# Designing an antibody Fv against a bacterial GxxExxY protein

The target is a bacterial GxxExxY protein: MLESVYEEALAWELSEAGLRVERQKAVPILYKENVLATPLKLDLLLNGLVIVECKATSKYNDIFAAQCLTYLRLINLKLGIVVNFGERMVKDGFHRVVNGL

The starting Fv, with its heavy (HC) and light (LC) chains each numbered sequentially: VH: DVQLQESGPSLVKPSQTLSLTCSVTGDSITSDDWSWIRKFPGNRLEYMGYVNYFGHGHYNPSLKSRISITRDTSKNQYYLDLNSVTTEDTATYYCANGGLEYWGQGTLVTVSA VL: DIVLTQSPATLSVTPGNSVSLSCRASQSISIFLHWYQQKSHESPRLLIKYTFSRESGIPSRFRGRGRGTRFRLSINSVETEDFGMYFCQQSHGASDTFGGGTKLEIK

The predicted pose of the binder on its target:
């Protein structure tokens, strides 16, 4: 099943639960006072505070957490969640990422 | 070319419901979120809330008990209903998309007896 | 509620000179601050999204900067069409808020 289908379903559930959900959010990146040409693209941003990155692979990859942490640092947020819909158990697909600034 | 146009009454009596319509042209309302913002006398802006592309409403907590934002995808319109208005609800009301990139021209609504 | 405080309330400038407008947030809003211009009898116009990103059609003399709680909008070589109200807006919290505005007027 496509990541985009899982992502949309998750966004729907979170929105119905009352969260502000922004999908596929293009956020500019500043490096040394220059806006980089390729913006940061977030899968989901919840209440402007929590990044959610959605994956649909058979195995969790540690690079997903590293990517999420990079996003958190670039936009100065503290909490991200990597959700892998390809895992057998829901709890196994849920990976918390913390920027300990 | 996305364009938004507010319509509705310019005068509403206290305790009544203020109902406004935003007509959207140039894009489908199912492709974005849609917001209501108001500007009080004295130039203070207040974000009222939005209906998202799923049709779920999300509201400013200060208005939550009296506000409803809904849409009709067949008419490409979305709506503001604000219950139990008082003179403090006198303002210019704007519709806008979720990113606040496109705004209607605004409509002044006066609440008085 | 995240409070945005804009200063000064009014800024008088001779066309050709440069200005800087301030917006301060009551708590960190990361880069989720946006700038709008509103001229008399017009709707607000989005100038800059996410602190830095100019919207299409916005002249390069408008530049945003900041992070966290302190943000500035700079206008280099102010032109006569730049006079009007300027608002900051944050989208970081659960509910958006606007600053009280800065009036840019001719000196």
């Amino acid at each position: 099943m496509l990541e985009s289908v899982y992502e949309e379903a998750l966004a729907w559930e979170l929105s119905e639960a009352g969260l502000r959900v922004e999908r596929q959010k293009a956020v500019p990146i500043l490096y040394k006072e220059n806006v980089l040409a390729t913006p940061l693209k977030l899968d989901l941003l919840l209440n402007g505070l929590v990044i959610v990155e959605c994956k649909a692979t058979s195995k969790y990859n540690d690079i997903f957490a590293a990517q999420c942490l990079t996003y958190l640092r670039l936009i100065n947020l503290k909490l991200g969640i990597v959700v892998n819909f390809g895992e057998r158990m829901v709890k196994d697909g849920f990976h918390r990422v913390v920027n300990g600034l | 070319d996305v364009q938004l146009q507010e319509s509705g009454p310019s005068l509403v009596k206290p305790s009544q419901t203020l109902s406004l319509t935003c007509s959207v042209t140039g894009d489908s309302i199912t492709s974005d979120d849609w917001s209501w913002i108001r500007k009080f006398p004295g130039n203070r802006l207040e974000y009222m809330g939005y209906v998202n592309y799923f049709g779920h409403g999300h509201y400013n907590p200060s208005l939550k008990s009296r506000i409803s934002i809904t849409r009709d995808t067949s008419k490409n319109q979305y709506y503001l209903d604000l219950n139990s208005v008082t003179t403090e609800d006198t303002a210019t009301y704007y519709c806008a998309n979720g990113g606040l990139e496109y705004w209607g021209q605004g409509t002044l609504v006066t609440v008085s007896a | 509620d995240i409070v945005l405080t804009q200063s000064p309330a009014t800024l008088s400038v001779t066309p050709g000179n440069s200005v800087s407008l301030s917006c301060r947030a009551s708590q960190s809003i990361s880069i989720f601050l946006h700038w709008y211009q509103q001229k008399s009898h017009e709707s607000p116009r989005l100038l800059i999204k996410y602190t830095f990103s100019r919207e299409s059609g916005i002249p390069s003399r408008f530049r945003g900067r900041g992070r966290g709680t302190r943000f500035r909008l700079s206008i280099n070589s102010v032109e006569t069409e730049d006079f009007g109200m300027y608002f900051c807006q944050q989208s970081h919290g659960a509910s958006d808020t606007f600053g009280g505005g800065t009036k840019l007027e001719i000196k």

Every structure and outcome described here comes from computation, and no affinity has been measured.

## The CDR-L1 edge

Variant 1 changes LC isoleucine 31 to asparagine. In the starting design, which serves as the reference until a variant outscores it, LC Ile31 rests against target Val27. The variant scores level with the reference. The asparagine only grazes target Val27 and Pro28, while LC Phe32 gains contact with target Gly48, so a small loss and a small gain may cancel. The mutation is not kept.

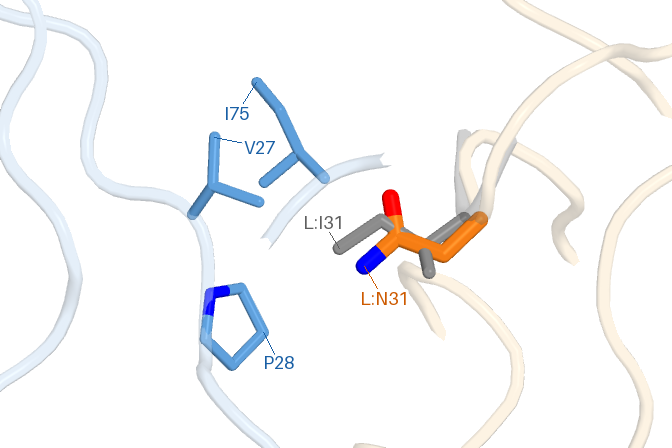
LC isoleucine 31 (gray) to asparagine (orange), with target Val27, Pro28 and Ile75 in blue. The close-ups each come from a single predicted structure, whose polar contacts are dashed; the discussion ignores those that don't recur across predictions.

## The rings of CDR-H2 and the light-chain loops

Variant 2 changes HC phenylalanine 54 to leucine and LC serine 91 to aspartate. The phenylalanine lies against Glu8, Ala11 and Trp12 on a target helix, and the serine's backbone hydrogen-bonds to target Arg20. The variant is predicted to bind more weakly. It yields no reliable model of the complex, and this pair alone cannot show which mutation is responsible.

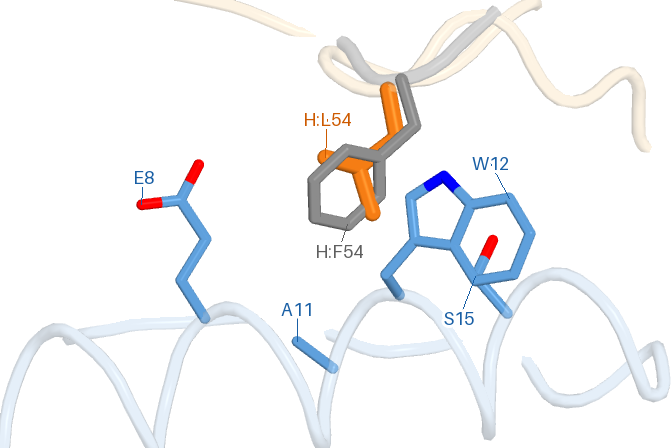
HC phenylalanine 54 to leucine, with target Glu8, Ala11, Trp12 and Ser15.

Variant 3 combines HC phenylalanine 54 to proline, at the same helix contact, with LC glycine 93 to glutamate. The glycine's backbone also hydrogen-bonds to target Arg20. This variant scores below the reference, and its placement on the target is uncertain. Proline removes the aromatic surface, and either mutation could restrict its loop's shape.

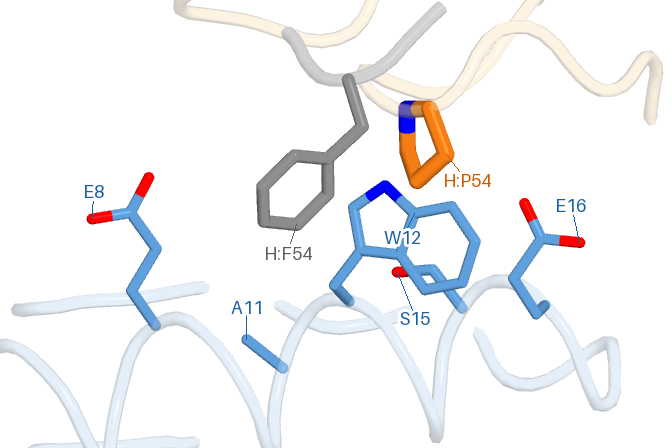
HC phenylalanine 54 to proline, with target Glu8, Ala11, Trp12, Ser15 and Glu16.

Variant 4 makes HC phenylalanine 54 to leucine alone, replacing the ring that covers target Glu8, Ala11 and Trp12. Predicted binding is weaker, again without a dependable structure. This mutation is therefore enough to cause a loss without the aspartate of variant 2. Leucine is still hydrophobic, so the helix probably needs the broad, flat face of a ring.

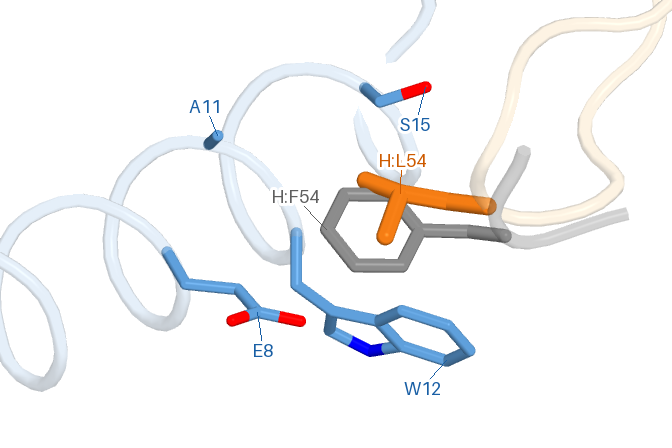
HC phenylalanine 54 to leucine, beside target Glu8, Ala11, Trp12 and Ser15.

Variant 5 changes HC histidine 56 to lysine and HC histidine 58 to tyrosine. Both histidines touch and hydrogen-bond to target Ser15. HC His56 also meets target Trp12 and bonds to the Glu16 backbone, while HC His58 lies against target Gly18. The variant scores below the reference and cannot be placed with confidence. A flexible lysine or a larger tyrosine may fail to reproduce histidine's compact mix of packing and hydrogen bonding.

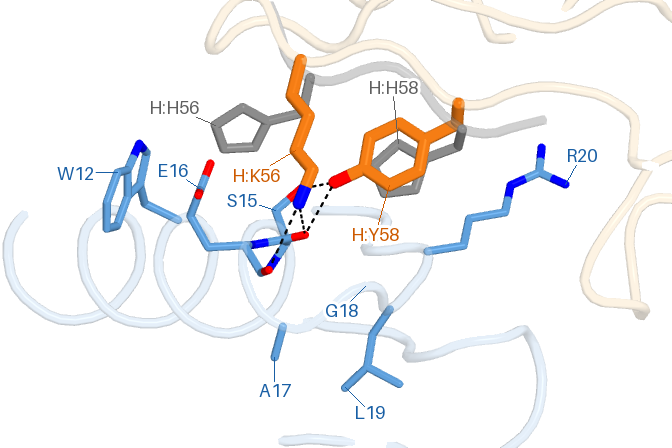
HC histidine 56 to lysine and histidine 58 to tyrosine, with target Trp12 and Ser15 through Arg20.

Variant 6 changes LC phenylalanine 32 to valine. The ring sits against target Leu45 and Leu77. The variant is predicted to bind more weakly, so the starting design remains the reference. No trustworthy structure emerges, but valine is probably too short to cover the two leucines.

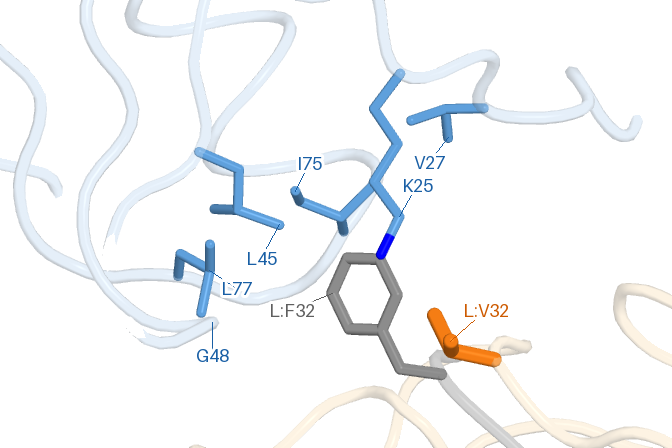
LC phenylalanine 32 to valine, with target Lys25, Val27, Leu45, Gly48, Ile75 and Leu77.

## The target's charged strand and nearby loops

Variant 7 changes HC aspartate 33 to methionine and HC tyrosine 53 to glutamate. The aspartate has no consistent target contact, whereas the tyrosine leans on and hydrogen-bonds to target Arg23. The variant is predicted to bind more tightly and becomes the reference. HC Met33 lies against target Glu22, and HC Glu53 forms a salt bridge with target Arg23, although LC Ile31 loses its packing against target Val27. Removing an acid near the target's glutamate and adding one near its arginine could both help, but their effects are not separated.

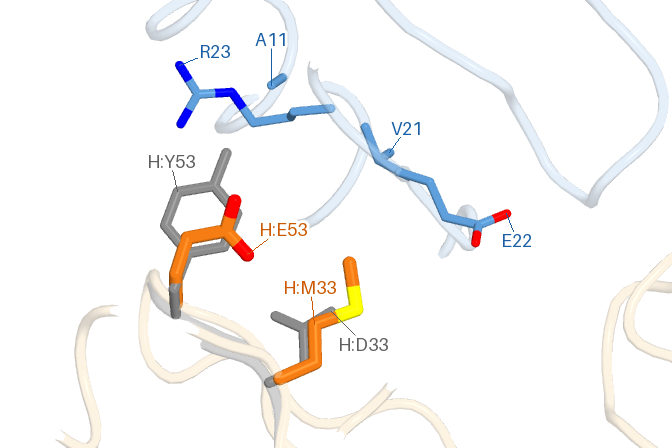
HC tyrosine 53 to glutamate and aspartate 33 to methionine, with target Ala11, Val21, Glu22 and Arg23.

Variant 8 changes LC phenylalanine 52 to arginine. In the reference, the ring contacts target Pro28, Ile29, Leu30 and Val35. Predicted binding is essentially unchanged, and phenylalanine stays. The arginine touches target Leu30 and Glu33 and hydrogen-bonds to the Lys32 backbone, while LC Ile31 also reaches target Leu30. These gains may offset the lost hydrophobic packing.

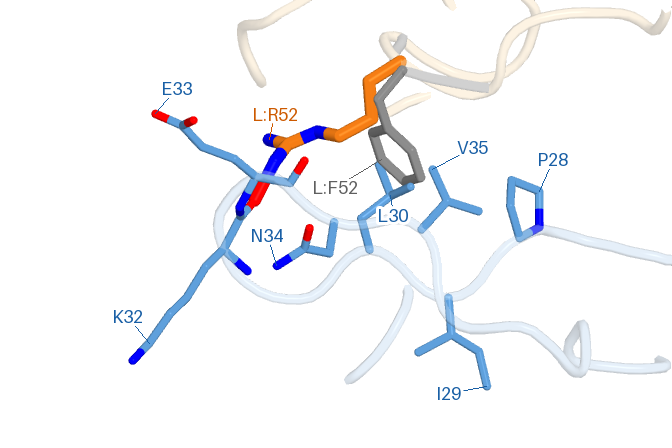
LC phenylalanine 52 to arginine, with target Pro28 through Leu30 and Lys32 through Val35.

Variant 9 changes LC serine 28 to glutamine, at a position with no lasting target contact. It scores about even with the reference and is set aside. The longer side chain just brushes target Asn76, apparently too lightly to matter.

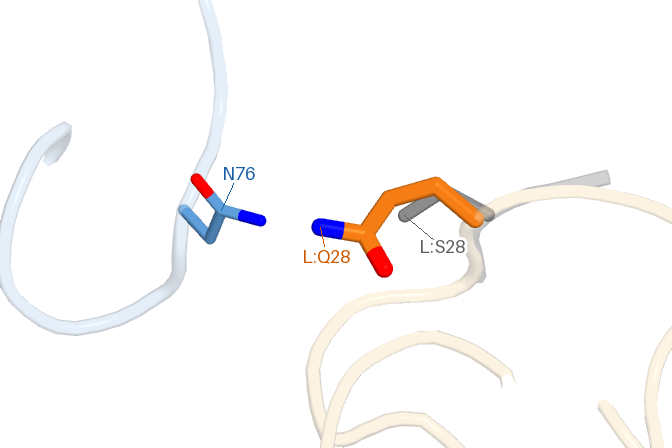
LC serine 28 to glutamine, with target Asn76.

## Around target Arg20

Variant 10 changes HC tyrosine 50 to isoleucine. The tyrosine rests against target Arg20. The variant is predicted to bind about as tightly as the reference, which is retained. Isoleucine makes no persistent contact, suggesting that the tyrosine's packing contributes little here.

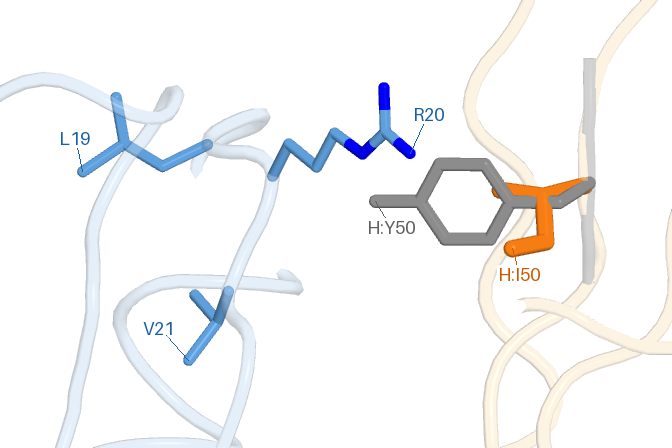
HC tyrosine 50 to isoleucine, with target Leu19, Arg20 and Val21.

Variant 11 changes LC isoleucine 31 to serine and LC serine 91 to aspartate. In the reference, the isoleucine only skims target Val27, Pro28 and Ile75, and the serine grazes target Arg20 and Gly48. The variant scores above the reference, and both mutations are carried forward. LC Ser31 has no consistent contact, and LC Asp91 sits near the like charge of target Glu22, so their own contacts do not explain the gain. Their neighbors may settle more favorably: LC Ser30 gains a hydrogen bond to the backbone of target Asn76, LC Phe32 meets target Gly48, and LC Gly93 bonds backbone to backbone with target Asn47.

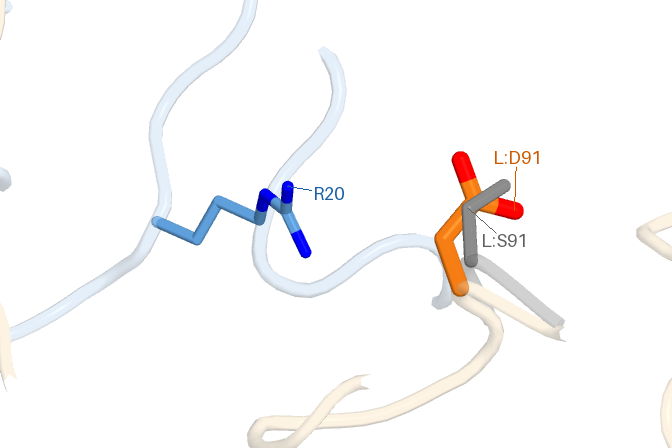
LC serine 91 to aspartate, with target Arg20.

Variant 12 changes LC aspartate 96 to phenylalanine. The aspartate forms a salt bridge with target Arg20. Tighter binding is predicted, making this variant the reference. The new ring lies against the same arginine, plausibly through a cation–π interaction. A salt bridge must repay the cost of stripping water from both charges, which may be why an aromatic partner does better here.

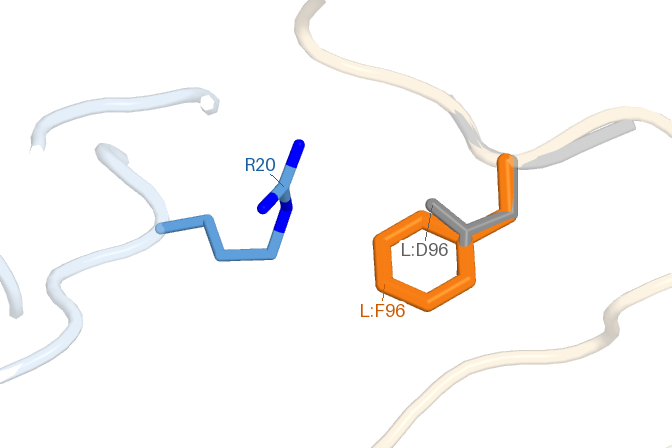
LC aspartate 96 to phenylalanine, with target Arg20.

## CDR-L1 and CDR-H2

Variant 13 changes HC histidine 58 to glutamine and LC phenylalanine 32 to leucine. The histidine touches target Ser15 and Gly18 and hydrogen-bonds to their backbones, while the phenylalanine covers target Leu45, Gly48 and Leu77. The variant scores far below the reference. Each replacement keeps only its packing against a target glycine, and LC Ser30 and His92 lose their bonds to the backbones of target Ile75 and Gly48, respectively. Loosening at either site could account for the drop.

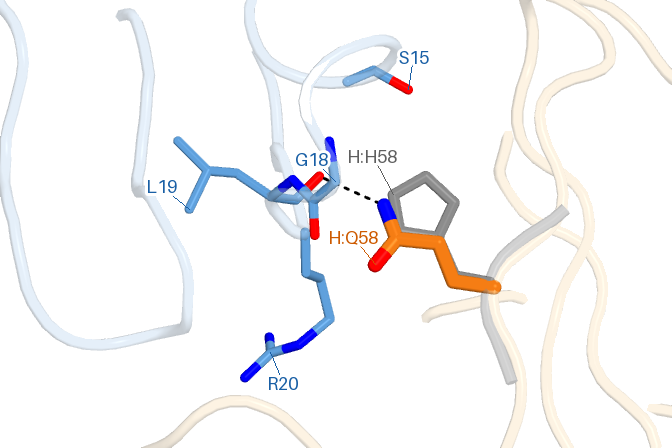
HC histidine 58 to glutamine, with target Ser15, Gly18, Leu19 and Arg20.

Variant 14 changes LC serine 31 to asparagine. In the current reference, the serine lightly touches target Ile75. Predicted binding holds steady, and serine stays. Asparagine makes the same faint contact, consistent with a position that contributes little directly.

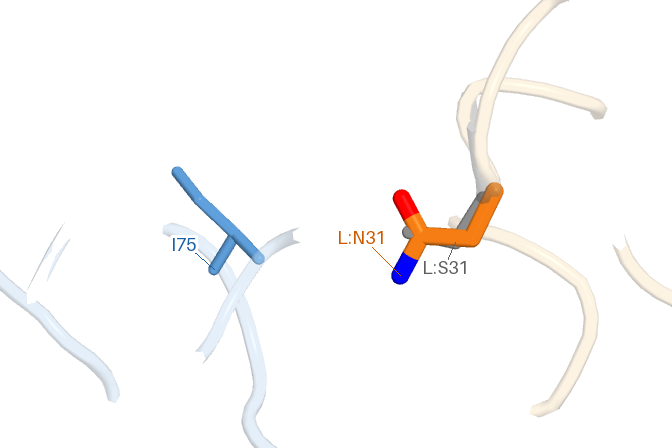
LC serine 31 to asparagine, with target Ile75.

Variant 15 changes HC glutamate 53 to isoleucine and LC phenylalanine 32 to tyrosine. The glutamate now only grazes target Arg23, while the phenylalanine contacts target Leu45, Gly48 and Leu77. The variant is predicted to bind far more weakly. HC Ile53 still grazes the arginine. LC Tyr32 keeps target Leu77 and hydrogen-bonds to the Ile75 backbone, but leaves Leu45 and Gly48. LC Ser30 trades its bond to target Ile75 for one to Asn76, and contacts also shift around HC Phe54, HC His56 and LC Phe52. The added hydroxyl may pull the ring out of its hydrophobic seat, although the HC mutation could share responsibility.

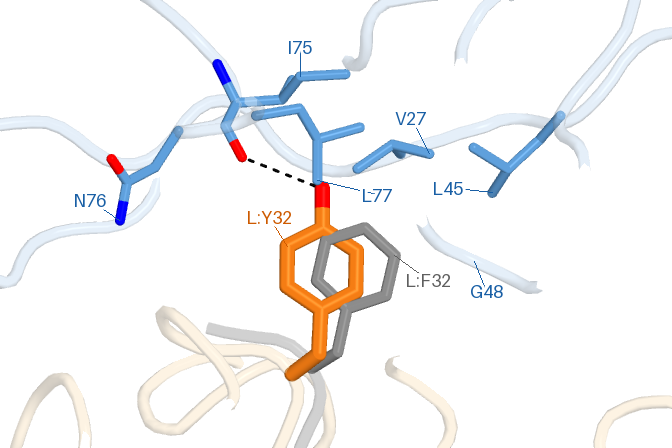
LC phenylalanine 32 to tyrosine, with target Val27, Leu45, Gly48, Ile75, Asn76 and Leu77.

## The whole interface

The best design is variant 12, which scores far above the start and has a confidently modelled interface. It carries HC Met33 and Glu53 with LC Ser31, Asp91 and Phe96.

Its sequence is: VH: DVQLQESGPSLVKPSQTLSLTCSVTGDSITSDMWSWIRKFPGNRLEYMGYVNEFGHGHYNPSLKSRISITRDTSKNQYYLDLNSVTTEDTATYYCANGGLEYWGQGTLVTVSA VL: DIVLTQSPATLSVTPGNSVSLSCRASQSISSFLHWYQQKSHESPRLLIKYTFSRESGIPSRFRGRGRGTRFRLSINSVETEDFGMYFCQQDHGASFTFGGGTKLEIK

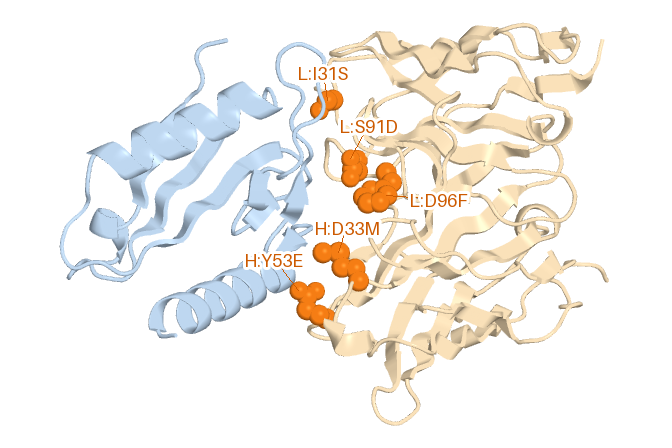
The final complex, with the target pale blue, the binder pale orange and the side chains that differ from the start as orange spheres.

The predictions favor phenylalanine at three sites: HC 54 against the target helix, LC 32 against target Leu45 and Leu77, and LC 96 against target Arg20. They also favor keeping the hydrogen-bonding histidines at HC 56 and 58, though these are changed only in double mutants. HC Met33 with Glu53, along the target's charged strand, is supported only as a pair, as is LC Ser31 with Asp91.

LC 28, 31 and 52 and HC 50 tolerate the single mutations tried, without a predicted gain. The changes to avoid are smaller aliphatic side chains at HC 54 or LC 32 and, less certainly, a hydroxyl on the LC 32 ring or replacement of the two HC histidines.